Scientist: The target is a PABC domain-containing protein from Bilateria, possibly just one domain of it: MLAAAPPQEQKQMLGERLFPLIQTMHSNLAGKITGMLLEIDNSELLHMLESPESLRSKVDEAVVVLRAHHAKKEAAQKVGAVATATS

The starting design is a nanobody: QVQLVESGGRLVQTGGSLRLSCAASGDISIIDLVGWFRQAPGKEREFVAAIEWRGDGTYYADSVAGRFTISRDNAKNTVALQMNSLKPEDTAIYYCAAYNILTEFHYIRYWGQGTQVTVSS

Folding the sequences together gives this model.
């Protein structure tokens, strides 16, 4: 079924398969992680669906990047909030 | 443009310890995150650990949690991976990676050339 679909529909079907697996690992971030991983080539995504080790590694990297980005963004917001409070 | 050089890989016995180092040079100001990956023979490169360059966050793959510790020394522009209770399945080429994180969906990743760790039984 999946292999018979056009490439764009394959991304949507792969996302639908990946999301519940990722959700068992990271419930609150599953949507963002799935979106990040869908940038990967479809043949590699299919491998990840069949290899828990491969999927886990990609999810771990994605989570780390998201958390580092959030920390960077939050530091900038704290600087802005301090400046507002003193004015 | 960031350059990374790993060092410290060698042969050790099961149960032993080893400390890897990653030295960063070039445009250090763009680094947001540094991590370690490894690739065993016949296997895919996999995430091992990471540390925020300017924050407090450290992260570990489940397979190494409790045995490996990542740390940094920003004065020397280095990141270290302390590996304890080593097992034969930890045998791999270990790669350092640095990340310039542009948005939540876009980052630039720089790789080192790797250092070989071999754990004998």
């Amino acid at each position: 079924m999946l292999a018979a679909a056009p490439p764009q529909e394959q991304k949507q079907m792969l996302g639908e398969r990946l999301f519940p697996l990722i959700q068992t690992m990271h419930s609150n971030l599953a949507g963002k992680i799935t979106g990040m991983l869908l940038e990967i080539d479809n043949s590699e995504l299919l491998h990840m669906l069949e290899s828990p080790e491969s999927l886990r590694s990609k999810v771990d990297e994605a989570v780390v990047v998201l958390r580092a980005h959030h920390a960077k963004k939050e530091a900038a917001q704290k600087v802005g909030a301090v400046a507002t409070a003193t004015s | 443009q960031v350059q990374l050089v790993e060092s410290g890989g060698r042969l050790v016995q099961t149960g032993g310890s080893l400390r890897l180092s990653c030295a960063a040079s070039g445009d250090i100001s763009i680094i947001d995150l540094v991590g370690w990956f490894r690739q065993a023979p016949g296997k895919e490169r996999e995430f091992v650990a990471a540390i925020e360059w300017r924050g407090d966050g450290t992260y570990y793959a489940d397979s190494v949690a409790g045995r490996f510790t990542i740390s940094r020394d920003n004065a020397k522009n280095t990141v270290a991976l302390q590996m304890n209770s080593l097992k034969p399945e930890d045998t791999a080429i270990y790669y350092c990676a640095a990340y310039n994180i542009l948005t939540e969906f876009h980052y630039i990743r720089y790789w080192g050339q790797g250092t070989q760790v071999t754990v004998s039984s």

Numbering runs sequentially along each chain, without an antibody scheme. How does the binder sit?

Colleague: It lies mainly along a target helix. The binder's Leu33, Phe47, Tyr59, Tyr99, Ile101 and Tyr107 cover the target's Val64, Val65 and Ala68. Binder Asp32, Glu104 and Arg109 form salt bridges with target Lys72, Lys32 and Glu61, respectively. All structures and outcomes here are model predictions, so experiments might show something different.

Scientist: What happens with T103S/F105Y, both in CDR3?

Colleague: The pair is predicted to be tolerated, with no clear gain. Ser103 only grazes the target's His69, as threonine does. Tyr105 keeps the ring against target Gly35 and Met36 and also reaches Lys32. The starting sequence remains the working design.

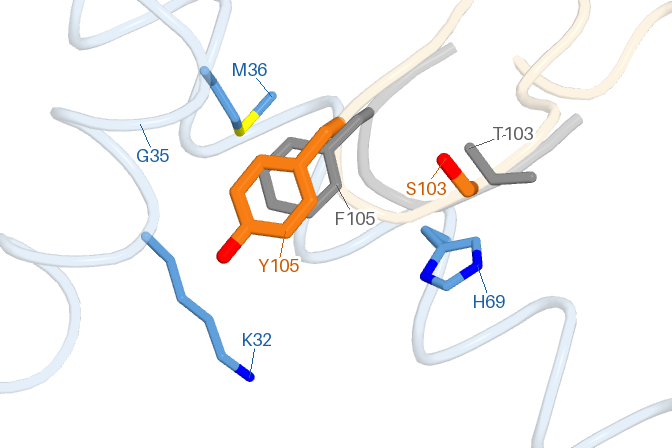
T103S/F105Y beside target Lys32, Gly35, Met36 and His69, with old side chains gray, new ones orange and target residues blue. Each close-up shows one of several predicted models, with close polar atoms joined by dashes; the description keeps to bonds found in a majority of the models.

Scientist: And Y99I/Y107S, in the same loop?

Colleague: That candidate underperforms in silico. Both tyrosines rest on the target's Val65, and Tyr99 also packs against and hydrogen-bonds to Glu61. Neither replacement holds a steady contact, probably for lack of reach.

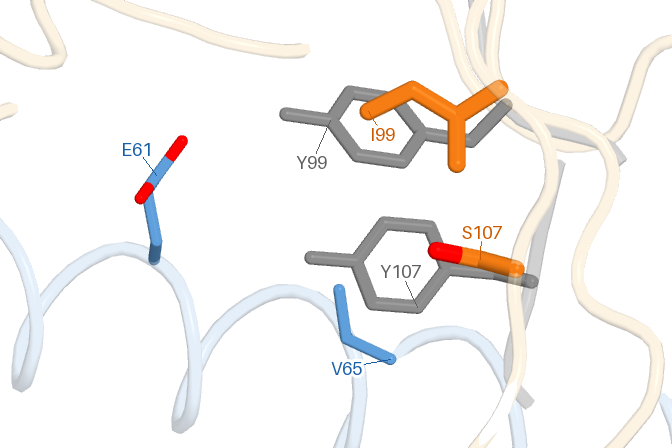
Y99I/Y107S with target Glu61 and Val65.

Scientist: How does L33Y/I101T fare, spanning CDR1 and CDR3?

Colleague: Predicted binding is much weaker. Tyr33 trades the target's Val65 for Arg67, and the smaller, more polar Thr101 also lets go of Val65. Uncovering that hydrophobic side chain from both positions may be the cost.

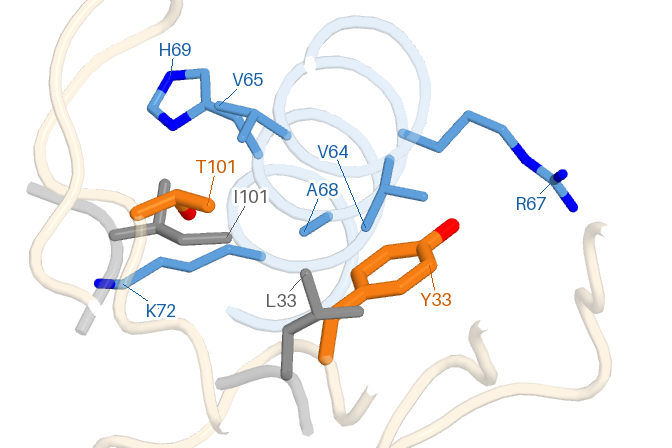
L33Y/I101T with target Val64, Val65, Arg67, Ala68, His69 and Lys72.

Scientist: What about I101L/T103S?

Colleague: It is predicted to be tolerated, about level with the working design, which stays. Leu101 loses the target's Val65 but keeps Ala68, His69 and the backbone hydrogen bond to Lys72. Ser103 remains peripheral. Losing that Val65 contact from position 101 need not be costly, then.

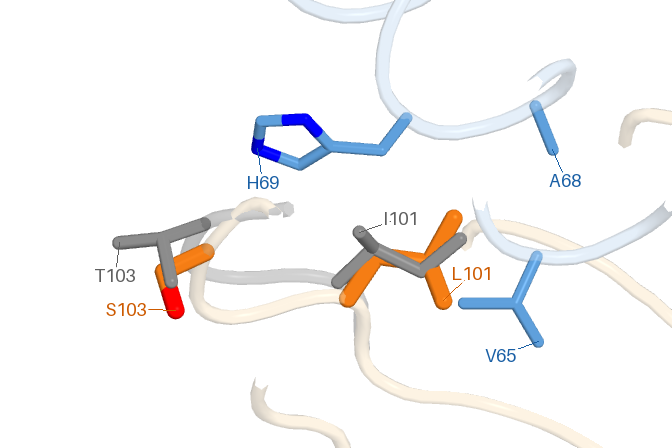
I101L/T103S with target Val65, Ala68 and His69.

Scientist: Next is D32Y/A50F, in CDR1 and CDR2.

Colleague: This is expected to be a far weaker binder. Tyr32 still touches the target's Lys72 but cannot form aspartate's salt bridge. Phe50 presses on target Val64, which alanine only brushes, and binder Phe47 loses its backbone hydrogen bond to target Ser57. Lost charge pairing or crowding could be responsible.

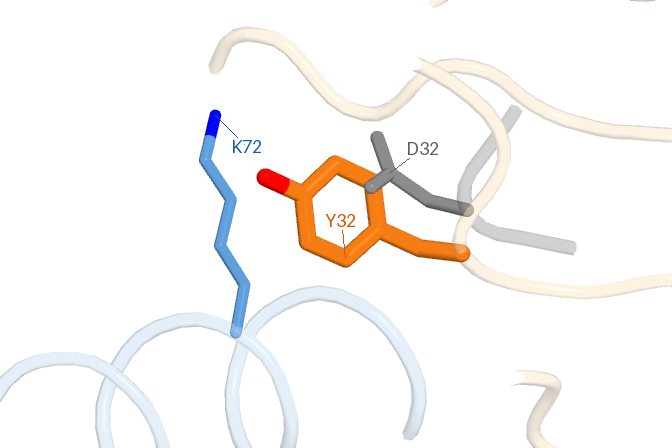
D32Y with target Lys72.

Scientist: What does E52W/Y99H do?

Colleague: It is predicted to be very damaging. In CDR2, Trp52 lies against the target's Ala68, Ala71 and Lys72, where glutamate makes only glancing contacts. His99, however, loses tyrosine's hold on target Glu61 and Val65. Extra surface at the edge apparently fails to compensate.

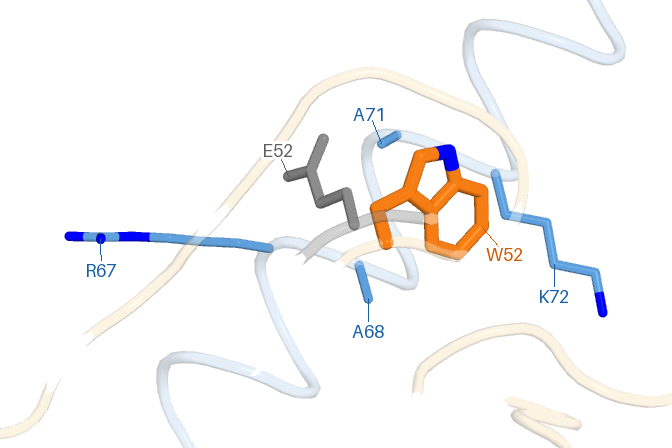
E52W with target Arg67, Ala68, Ala71 and Lys72.

Scientist: And L33Y/I108T?

Colleague: It outperforms in silico and becomes the working design. Tyr33 keeps the target's Val64 and Ala68 but loses Val65, while CDR3 position 108 has no steady contact before or after. Elsewhere, binder Ala50 settles on Val64, Tyr59 hydrogen-bonds to target Asp60, and the Thr58 backbone bonds to target Arg67. The benefit may be indirect, and Tyr33 is evidently acceptable with these partners.

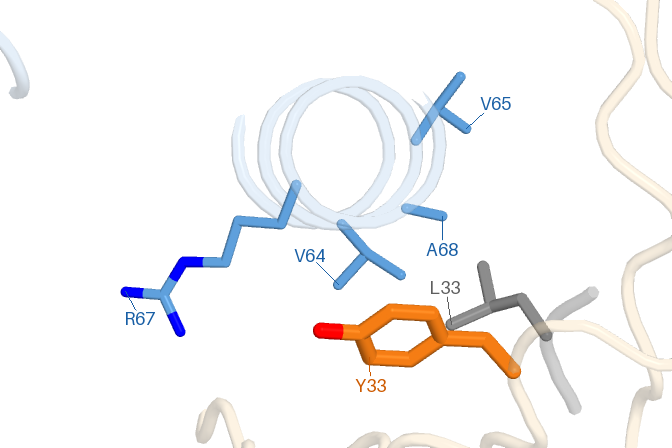
L33Y with target Val64, Val65, Arg67 and Ala68.

Scientist: From there, what about Y33L/G57S?

Colleague: The pair is predicted to strengthen binding, and it is carried forward with Thr108. Restored Leu33 regains the target's Val65. In CDR2, the binder's Ser57 hydrogen-bonds to target Arg67, where glycine has no steady contact. Either could help.

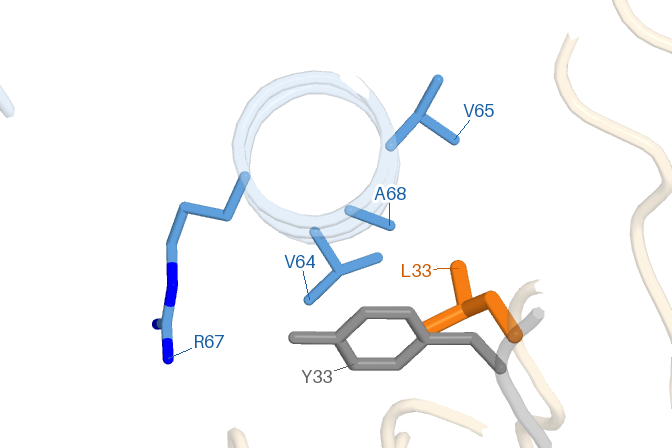
Y33L with target Val64, Val65, Arg67 and Ala68.

Scientist: How about I101D/T103D?

Colleague: Predicted binding is far weaker. Asp101 gives up isoleucine's packing on the target's Val65 and His69, along with the backbone bond to Lys72. Asp103 only skims His69, where threonine now packs. Carboxylates are costly to strip of water, which probably makes them unsuitable here.

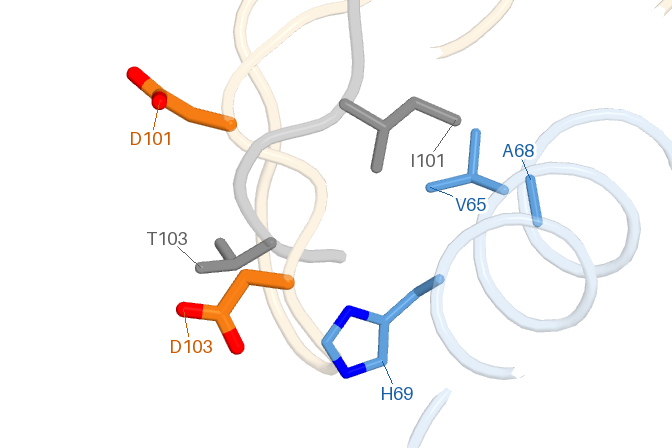
I101D/T103D with target Val65, Ala68 and His69.

Scientist: And L33I/R109L?

Colleague: That candidate underperforms badly in silico. Ile33 misses the target's Val65, and in CDR3, Leu109 cannot replace arginine's salt bridge with target Glu61. Since Tyr33 also misses Val65 in an improved candidate, I suspect the salt bridge more.

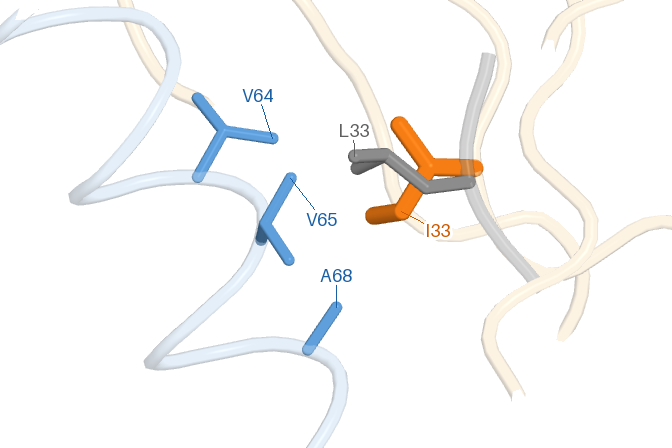
L33I with target Val64, Val65 and Ala68.

Scientist: What comes of Y99L/F105L?

Colleague: It is predicted to weaken binding sharply. Leu99 loses the target's Glu61 and hardly reaches Val65. Leu105 keeps target Met36 but exchanges Gly35 for Glu39, and binder Leu33 slips off Val65 and Ala68. Hydrophobicity alone seems unable to replace both rings.

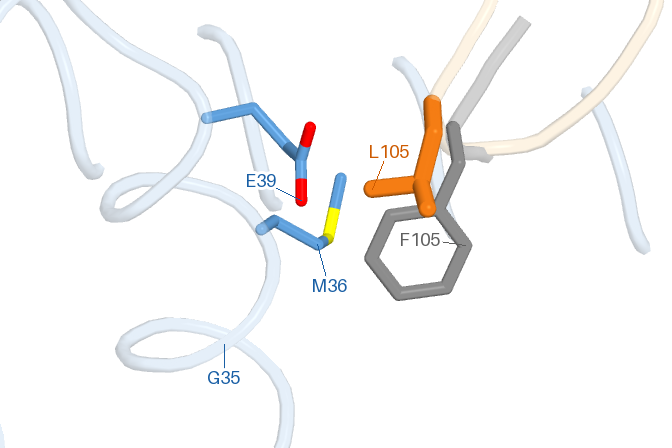
F105L with target Gly35, Met36 and Glu39.

Scientist: Take Y59F/T103I, in CDR2 and CDR3.

Colleague: That is expected to be a much weaker binder. Phe59 retains packing on the target's Asp60, Val63 and Val64 and adds Arg67, but lacks the hydroxyl that bonds to Asp60. Ile103 has less contact with target His69 than threonine does. The missing hydrogen bond is one plausible cause.

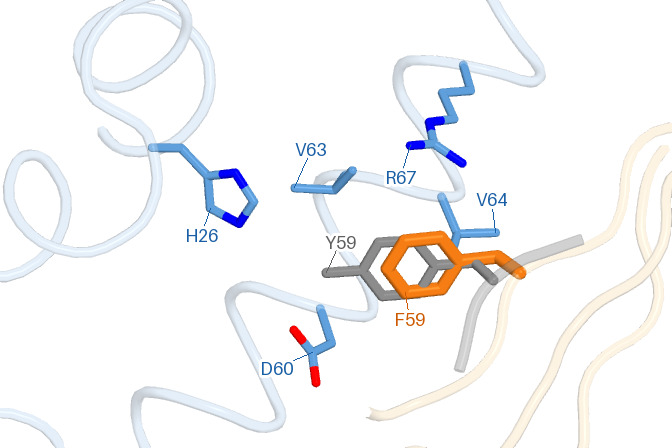
Y59F with target His26, Asp60, Val63, Val64 and Arg67.

Scientist: And Y59W/Y99T?

Colleague: The combination is predicted to be highly damaging. Trp59 lies on the target's Val64 and Arg67, abandoning Asp60 and Val63, while Thr99 makes no lasting contact. The hydrogen bonds to target Asp60 and Glu61 disappear together, which may explain it.

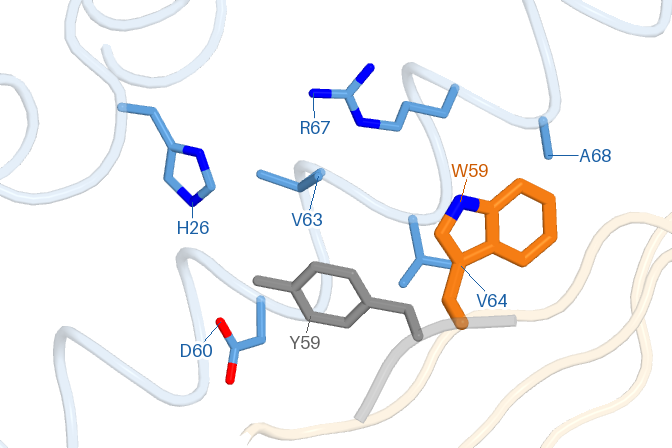
Y59W with target His26, Asp60, Val63, Val64, Arg67 and Ala68.

Scientist: What about Y99D/Y107S?

Colleague: Predicted binding is much weaker. Asp99 scarcely meets the target's Val65 and loses Glu61, whose negative charge may repel it. Ser107 and binder Leu33 also lose Val65, stripping much of its cover.

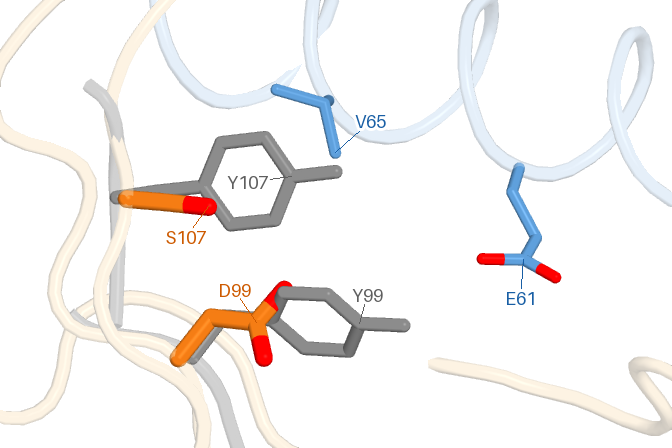
Y99D/Y107S with target Glu61 and Val65.

Scientist: How does I101Y/L102R do, at adjacent CDR3 positions?

Colleague: It underperforms by a wide margin in silico. Tyr101 still packs on the target's Val65 and His69 but loses the backbone bond to Lys72. Arg102 lacks even leucine's faint touch on His69. Framework contacts rearrange too, suggesting that the substitutions shift the whole binder.

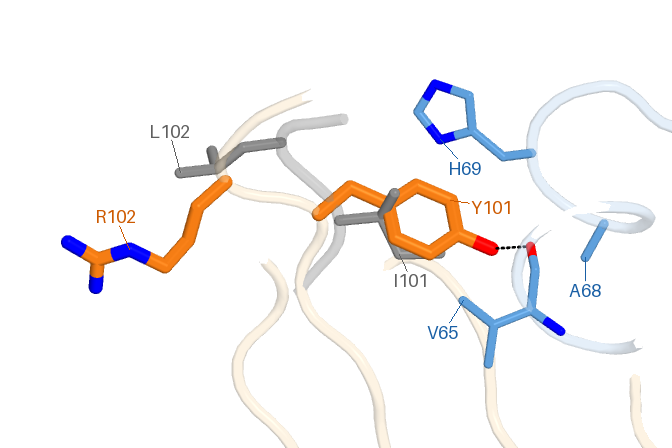
I101Y/L102R with target Val65, Ala68 and His69, the old binder overlaid on the new pose.

Scientist: And Y59H/E104R?

Colleague: This pair is predicted to be advantageous and joins the working design. His59 keeps the hydrogen bond to the target's Asp60 and packing on Val64, though not Val63. Arg104 stays against target Met36 and Leu66 but loses glutamate's salt bridge to Lys32 and hydrogen bond to His69. Binder Phe105 gains target Glu39. Arginine might suit that nearby acid, but the contacts do not clearly explain the gain.

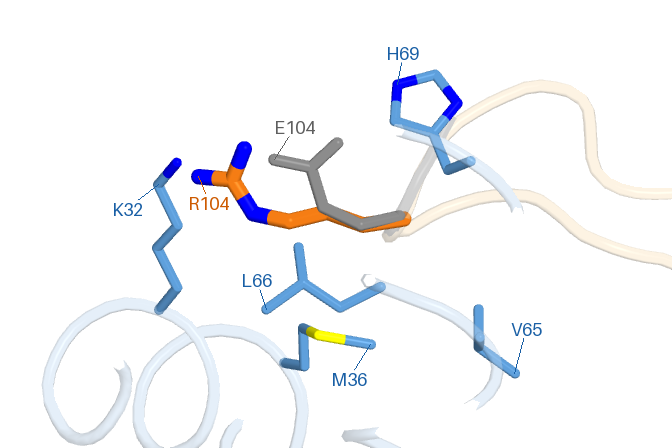
E104R with target Lys32, Met36, Val65, Leu66 and His69.

Scientist: What does A50L/Y107S give?

Colleague: It is expected to be a far weaker binder. Leu50 touches the target's Val64, as alanine already does, while Ser107 loses Val65. Binder Phe47 also comes away from target Ser57 and Glu61. Crowding at 50, the missing ring, or both could account for it.

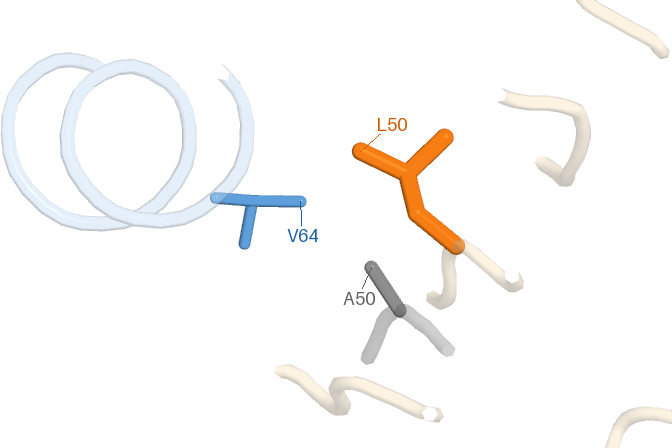
A50L with target Val64.

Scientist: How about E52Q/L102Y?

Colleague: Predicted binding is essentially unchanged, so neither substitution is kept. Gln52 retains the target's Ala68 and adds a hydrogen bond to the Arg67 backbone. Tyr102, like leucine, only grazes target His69. Both positions seem to have some latitude.

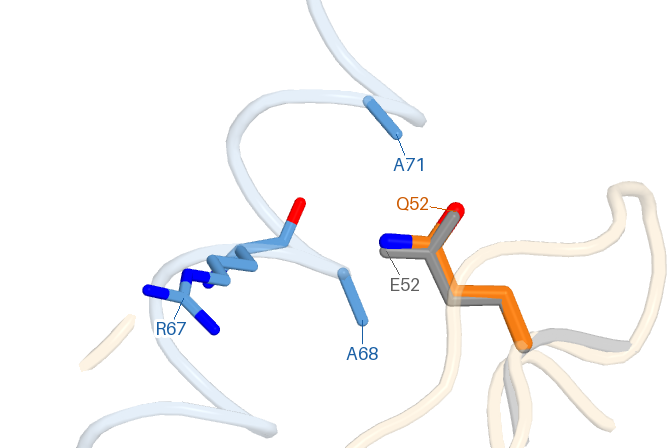
E52Q with target Arg67, Ala68 and Ala71.

Scientist: And L33E/I101V?

Colleague: It is predicted to be tolerated, without displacing the working design. Glu33 keeps the target's Val64 and trades Val65 and Ala68 for a salt bridge with Arg67. Val101 preserves isoleucine's contacts and adds Ala68. Those gains may offset the lost leucine packing.

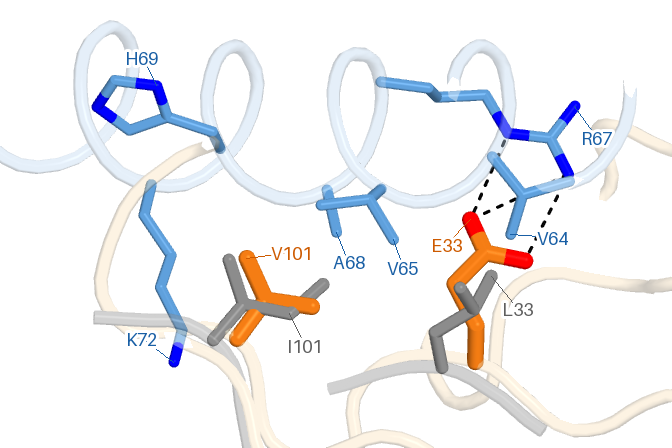
L33E/I101V with target Val64, Val65, Arg67, Ala68, His69 and Lys72.

Scientist: Which design comes out best overall?

Colleague: The one carrying G57S/Y59H/E104R/I108T: QVQLVESGGRLVQTGGSLRLSCAASGDISIIDLVGWFRQAPGKEREFVAAIEWRGDSTHYADSVAGRFTISRDNAKNTVALQMNSLKPEDTAIYYCAAYNILTRFHYTRYWGQGTQVTVSS

It is expected to be a much stronger binder than the start, and its modelled interface is confident. The hydrogen bond from binder Ser57 to target Arg67 is not among its steady contacts, so that serine's role stays uncertain.

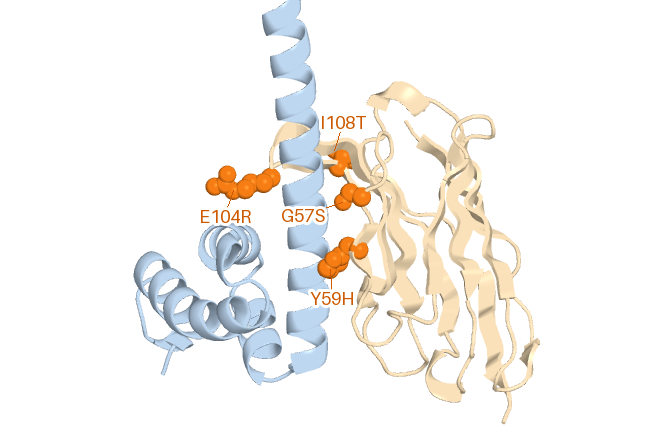
The final complex, target pale blue and binder pale orange, with side chains that differ from the start as orange spheres.

Scientist: So what does this target want from a binder?

Colleague: The predictions favor hydrophobic cover over its Val64, Val65 and Ala68, with polar partners for Asp60, Glu61 and Lys72. On the binder, that means tyrosines at 99 and 107, a medium aliphatic residue at 101, and histidine or tyrosine at 59 to hydrogen-bond with Asp60. Asp32 and Arg109 supply salt bridges, while Arg104 and Phe105 cover the target's Met36. Framework Phe37, Glu44 and Phe47 extend the interface, though no candidate varies them. Leucine suits 33, with tyrosine or glutamate acceptable in some combinations.

The predictions disfavor replacing either CDR3 tyrosine with something smaller, enlarging Ala50, putting a polar or aromatic residue at 101, and removing the hydrogen-bond donor at 59 or the charges at 32 and 109. Because every candidate pairs two substitutions, these preferences are inferred from combinations, and no single residue's contribution is established.